Q: A histidine stands out among the glutamates and aspartates at this site on the target, a DUF7344 domain-containing protein from Natrialbaceae.

The target's sequence is: MVSLNTVFELLSDERRRHVLYYLRDHGGEVSVEELIDTVAEWETNTPPPAIPDEFLAELELELQHVHLPKASTVEFIEYVPEDGVVRIRGAPSEFTTVVTVARLIERPTEE

The starting antibody Fv is: VH: QVQLVQSGAEVKKPGASVKVSCKASGYTFTAFPIHWVRQAPGQGLEWMGRIFPNSGRTKYAPRLQDRVTMTRDTSTSTVYMELSSLRSEDTAVYYCARSQGNSALGYWGQGTTVTVSS VL: DVVMTQSPLSLPVTLGQPASISCKSSQSLVHVDEPSYLHWFQQRPGQSPRRLIYKVSDRSSGVPDRFSGSGSGTDFTLKISRVEAEDVGVYYCMQTYQRTLTFGQGTRLEIK

How should I read the comparisons?

A: Every structure and every shift in binding comes from computation, not measurement. Each mutant is built on and compared with the baseline, the best design so far. Numbering runs sequentially along each chain, not by an antibody scheme.

Q: Does heavy-chain S55->K reduce affinity for the target?

A: Yes, predicted affinity falls sharply. This CDR-H2 serine hydrogen-bonds to target E34 through both backbone and side chain. The mutant has no reliable pose, but lysine, despite its complementary charge, may be too long for that close fit.

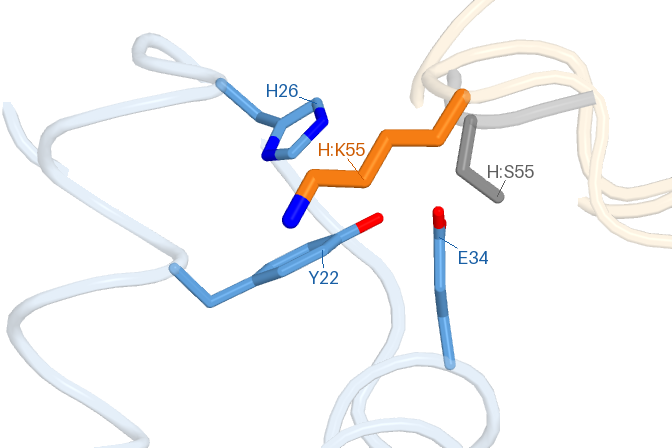
Heavy-chain S55->K is overlaid on the baseline pose, with the old side chain gray, the new one orange, and target Y22, H26 and E34 blue. The close-ups each come from a single predicted structure, whose polar contacts are dashed; some don't hold up in repeat predictions, and the text doesn't count them.

Q: Explain briefly how heavy-chain F52->R changes binding.

A: It erodes predicted binding. The CDR-H2 ring lies against target E33, E34 and D37, while arginine yields no dependable placement. This helical patch may favor a flat packing surface over an opposite charge.

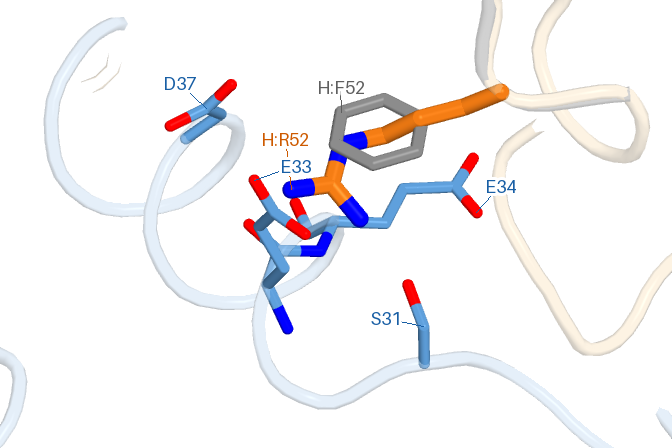
Heavy-chain F52->R is overlaid on the baseline pose near target E33, E34 and D37.

Q: Say whether heavy-chain A31->H with light-chain Q98->Y raises binding.

A: It doesn't; modelled binding is far lower. Heavy-chain A31, in CDR-H1, touches target E29 and pairs backbones with target S31. Light-chain Q98, in CDR-L3, hydrogen-bonds to target D53. The new contacts are uncertain, and neither edit can be blamed alone.

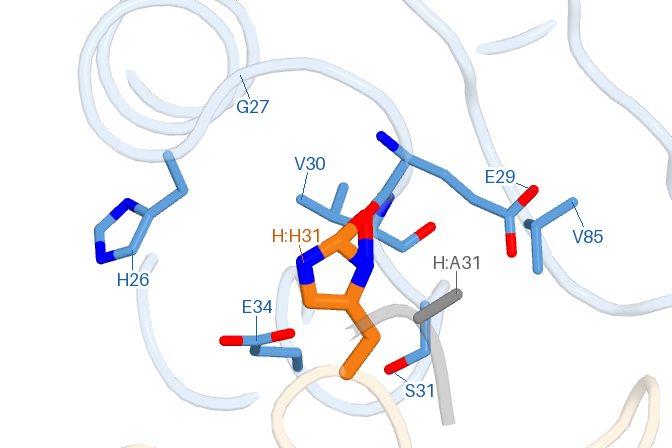
Heavy-chain A31->H appears with target E29, V30 and S31.

Q: What's the verdict on heavy-chain N54->G?

A: Unfavorable, with weaker predicted binding. This CDR-H2 asparagine rests against the target's histidine, H26. Glycine removes that side chain and may loosen the loop, though no clear pose emerges.

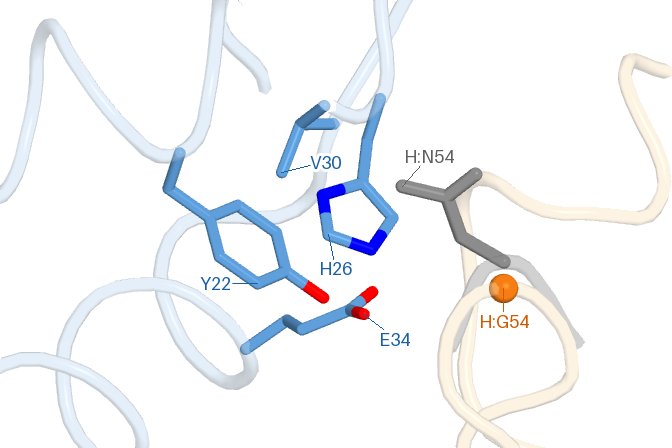
Heavy-chain N54->G appears with target Y22, H26, V30 and E34.

Q: Is binding preserved, improved or reduced following heavy-chain N54->Q?

A: Reduced, in the prediction. Glutamine keeps the amide but adds a carbon. Its placement is unresolved, and the extra reach may fit poorly beside target H26.

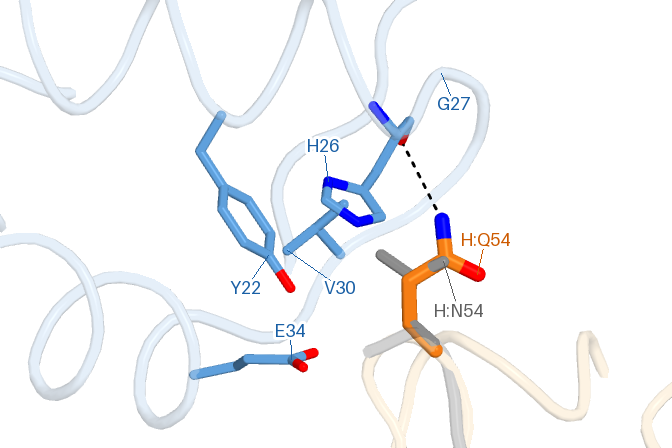
Heavy-chain N54->Q appears with target Y22, H26 and E34.

Q: Does heavy-chain R57->Y with light-chain R99->N reduce affinity?

A: Yes, computed affinity drops steeply. Heavy-chain R57, in CDR-H2, forms a salt bridge with target E41, as does light-chain R99, in CDR-L3, with target D37. The neutral replacements give no convincing pose. Lost charge pairing is the likely cause, though the edits' effects can't be separated.

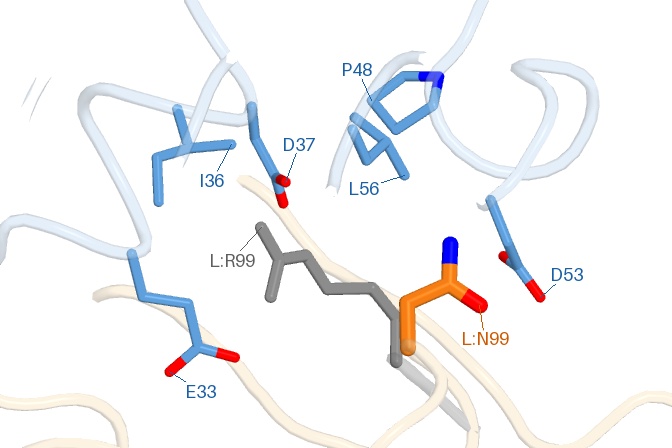
Light-chain R99->N is overlaid on the baseline pose near target E33, I36 and D37.

Q: How does heavy-chain F52->K change binding?

A: It weakens modelled binding. Lysine, like arginine, gives up the ring against target E33, E34 and D37 and finds no settled position. Positive charge again seems a poor substitute for that packing.

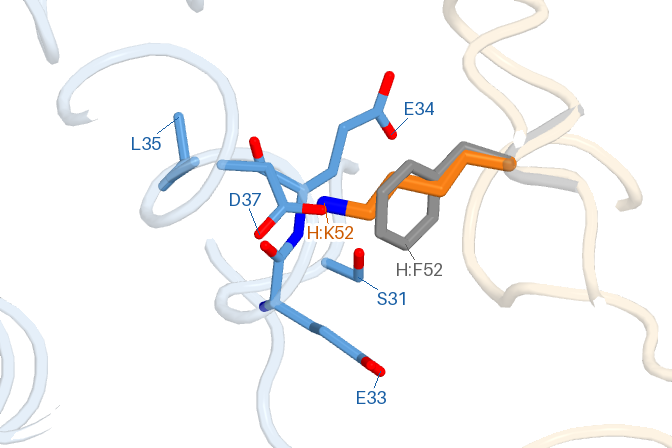
Heavy-chain F52->K is overlaid on the baseline pose near target E33, E34 and D37.

Q: Say whether heavy-chain N54->H raises binding.

A: It doesn't; it lowers predicted binding. A ring might in principle stack on target H26, but no trustworthy arrangement replaces the asparagine's contact. Histidine may be too bulky here.

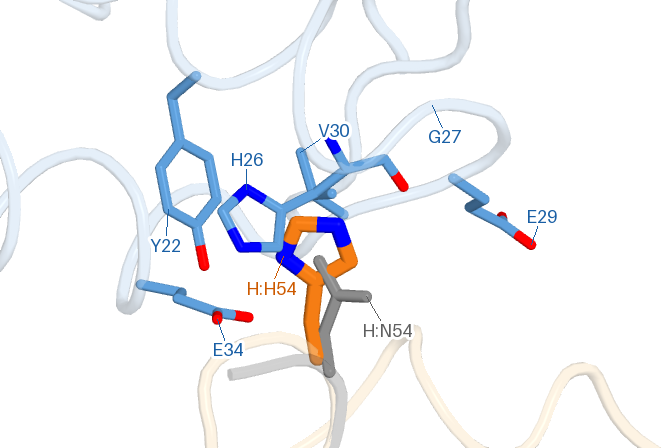
Heavy-chain N54->H is overlaid on the baseline pose near target Y22, H26 and E34.

Q: What's the verdict on heavy-chain S55->I?

A: Unfavorable, with much weaker binding expected. Isoleucine has no hydroxyl to offer target E34, and the pose becomes uncertain. Together with lysine, it suggests that this position needs a small hydrogen-bond donor.

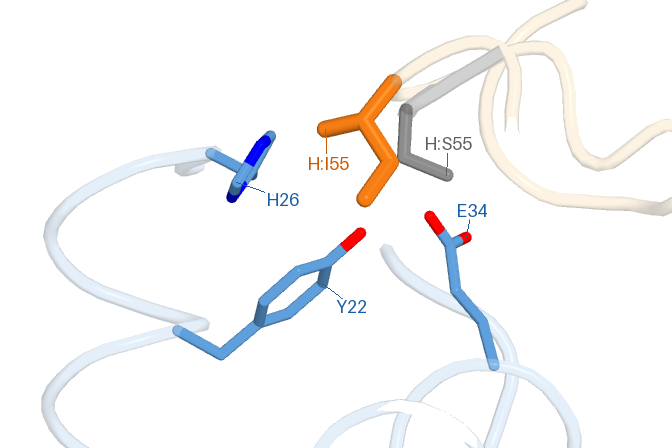
Heavy-chain S55->I is overlaid on the baseline pose near target Y22, H26 and E34.

Q: Is binding preserved, improved or reduced following heavy-chain N54->H with light-chain Q98->Y?

A: Reduced, by prediction, so the starting design remains the baseline. Rings replace the amides that meet target H26 and D53, leaving no reliable pose. The histidine edit already hurts alone, so the tyrosine's share is unclear.

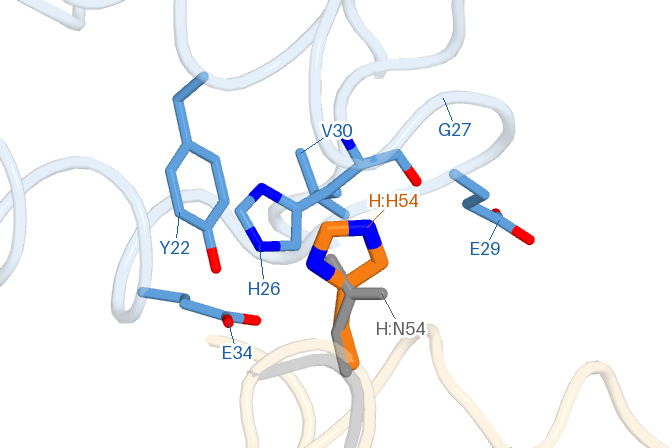
Heavy-chain N54->H from this double mutant is overlaid on the baseline pose near target Y22, H26 and E34.

Q: Does heavy-chain F32->Y reduce affinity?

A: No, predicted affinity increases, and this mutant becomes the baseline. The CDR-H1 ring keeps its contact with target V85 and now reaches target D83, while light-chain R99 gains packing against target E33. Tyrosine probably suits this spot by preserving the ring and adding a polar tip near acidic neighbors.

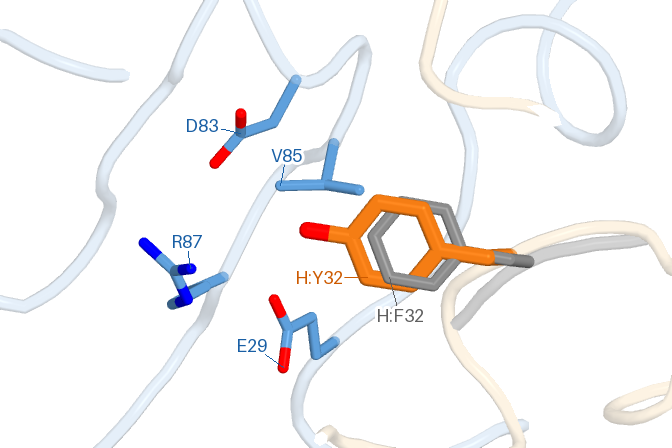
Heavy-chain F32->Y appears with target E29, D83, V85 and R87.

Q: Explain briefly how heavy-chain N54->L changes binding.

A: It severely erodes computed binding. In this baseline the asparagine only grazes target Y22, H26, V30 and E34, and leucine can't be placed with confidence. Such light contacts don't explain so large a loss; polarity or loop shape may matter.

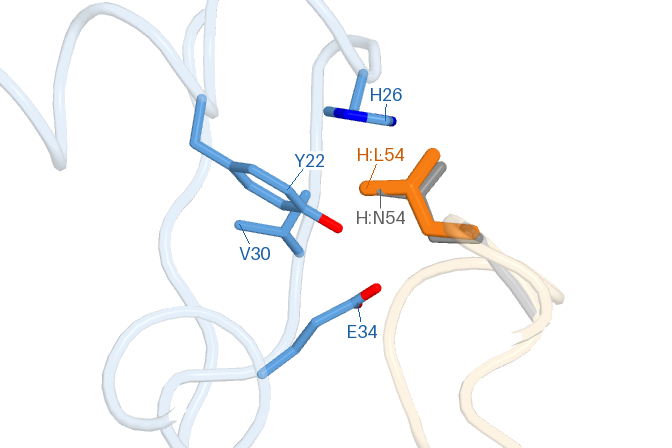
Heavy-chain N54->L is overlaid on the baseline pose near target Y22, H26, V30 and E34.

Q: Say whether heavy-chain Q100->N with heavy-chain N102->Y raises binding.

A: It does, by a large predicted margin, and both CDR-H3 edits join the baseline. Heavy-chain N100 gives up glutamine's hydrogen bond to target D83 and only brushes that region. Heavy-chain Y102 packs against target Q64, which the asparagine hardly reaches.

Elsewhere, heavy-chain G101 gains a backbone-to-backbone hydrogen bond with target E82, and heavy-chain P33 and R57 settle against target E33 and P48, respectively. The loop seems to seat better, but the credit belongs to the pair.

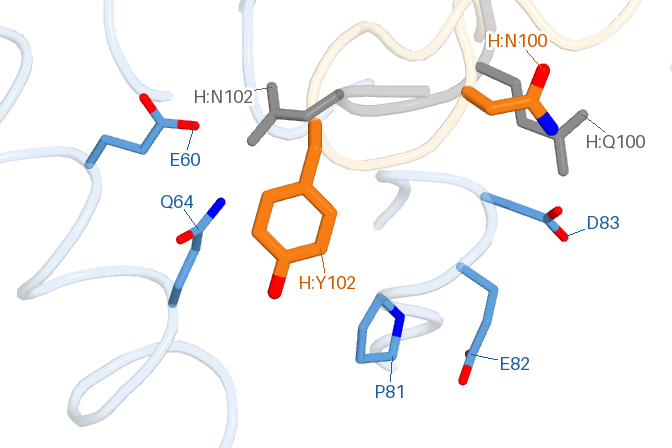
Heavy-chain Q100->N and N102->Y appear with target E60, Q64, E82 and D83.

Q: What's the verdict on heavy-chain N54->Y?

A: Unfavorable, with far weaker modelled binding. The baseline asparagine now touches target H26 and E34 and hydrogen-bonds to the latter; tyrosine keeps only the H26 contact. Heavy-chain R50 also loses its salt bridge to target E33, heavy-chain S55 a hydrogen bond to target E34, and heavy-chain R57 its contact with target P48.

Heavy-chain S99 gains a hydrogen bond to target E33 and light-chain H31 meets target A57, apparently without compensating. The large ring probably displaces CDR-H2.

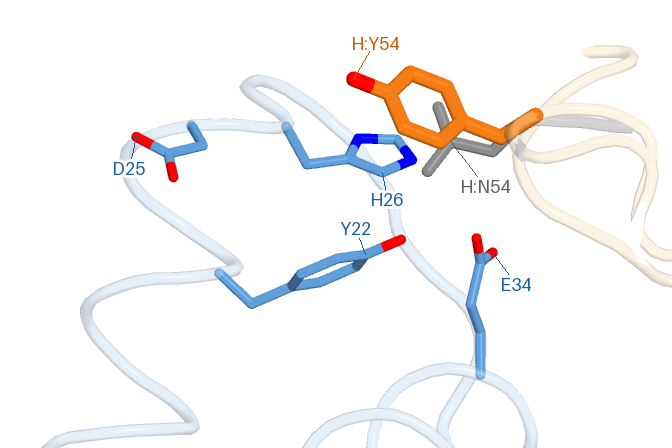
Heavy-chain N54->Y appears with target Y22, D25, H26 and E34.

Q: Is binding preserved, improved or reduced following heavy-chain Y102->Q?

A: Reduced, as computed. Glutamine trades packing against target Q64 for a hydrogen bond to it. However, heavy-chain G101 loses its backbone bond to target E82, and light-chain Y37 loses both its packing against target E60 and its hydrogen bond to target Q64. The ring may help hold its neighbors in place.

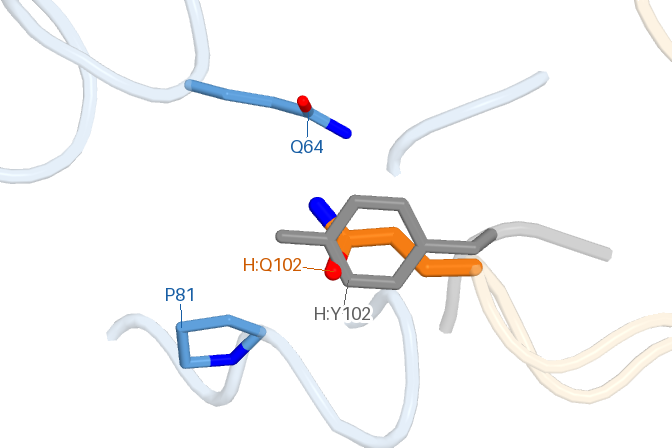
Heavy-chain Y102->Q appears with target Q64 and P81.

Q: Does heavy-chain F52->L with heavy-chain G101->V reduce affinity?

A: Yes, predicted affinity decreases greatly. Leucine still meets target E33 and E34 but misses D37. Valine loses glycine's backbone bonds to target E82 and D83, and light-chain Y37 lets go of target E60 and Q64.

New hydrogen bonds from heavy-chain N54 to target Y22 and E34, and packing of heavy-chain R57 against target D37, don't appear to cover the cost. Branched valine may distort CDR-H3, but either edit could be responsible.

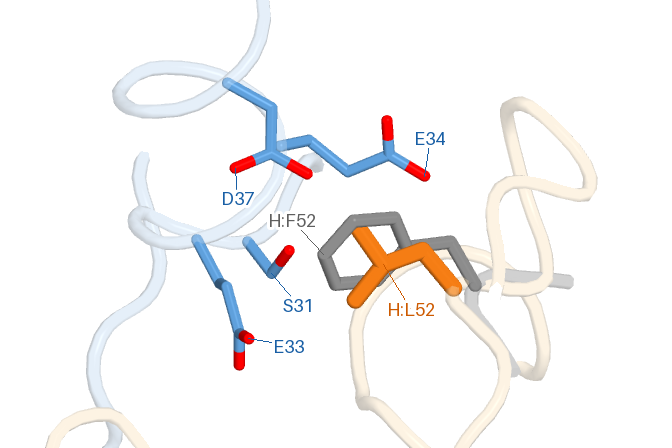
Heavy-chain F52->L appears with target S31, E33, E34 and D37.

Q: How does light-chain Y97->M change binding?

A: It boosts predicted binding and enters the baseline. The CDR-L3 tyrosine leans on target A57, whereas methionine makes no lasting target contact. Light-chain Y54 gains packing and a hydrogen bond with target E82, and heavy-chain Y32 packs against target E29. Meanwhile, heavy-chain P33 stops packing against target E33, and light-chain Y37 against target E60. Methionine's own contacts don't explain the gain, which may come from a shift in how the Fv sits.

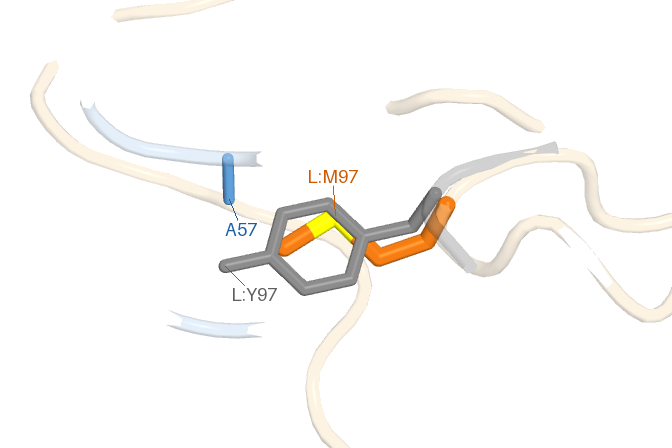
Light-chain Y97->M appears with target A57.

Q: Which design comes out best overall?

A: The one carrying heavy-chain F32->Y, Q100->N and N102->Y with light-chain Y97->M. It is predicted to bind far better than the start, and its interface is modelled with confidence.

Its sequence is: VH: QVQLVQSGAEVKKPGASVKVSCKASGYTFTAYPIHWVRQAPGQGLEWMGRIFPNSGRTKYAPRLQDRVTMTRDTSTSTVYMELSSLRSEDTAVYYCARSNGYSALGYWGQGTTVTVSS VL: DVVMTQSPLSLPVTLGQPASISCKSSQSLVHVDEPSYLHWFQQRPGQSPRRLIYKVSDRSSGVPDRFSGSGSGTDFTLKISRVEAEDVGVYYCMQTMQRTLTFGQGTRLEIK

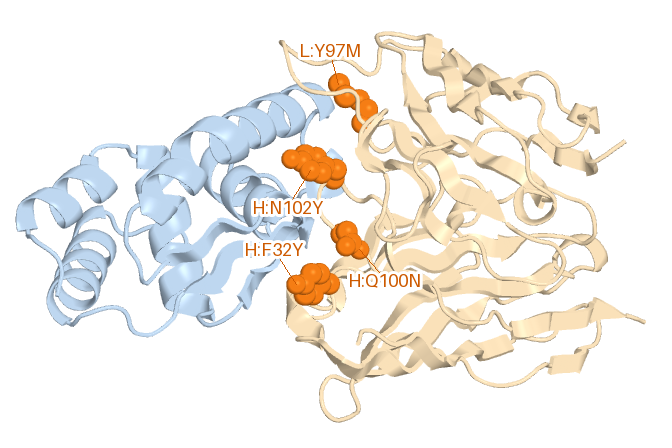
The whole complex shows the target in pale blue and the binder in pale orange, with side chains that differ from the start as orange spheres.

Q: What does this target want from a binder?

A: The predictions favor positive charges at particular places on this acidic surface: heavy-chain R50 at target E33, heavy-chain R57 at target E41, light-chain R99 at target E33 and D37, and light-chain K55 at target E82.

They favor aromatic rings at heavy-chain F52, over the target's acidic helix, and heavy-chain Y32, against target E29, D83 and V85. Tyrosine also beats glutamine at heavy-chain 102, although its packing against target Q64 isn't among the best design's main contacts. At light-chain 97, by contrast, methionine beats tyrosine.

Where the chains come close, they favor small residues: heavy-chain S55 hydrogen-bonding to target E34, and heavy-chain A31 and G101 pairing with the target's backbone. Heavy-chain 54 is best left as asparagine, which outranks every smaller or larger replacement tried. By these predictions, the things to avoid are enlarging those small residues, removing the salt-bridging arginines, and putting a positive charge at heavy-chain 52 or 55 merely because acids lie nearby.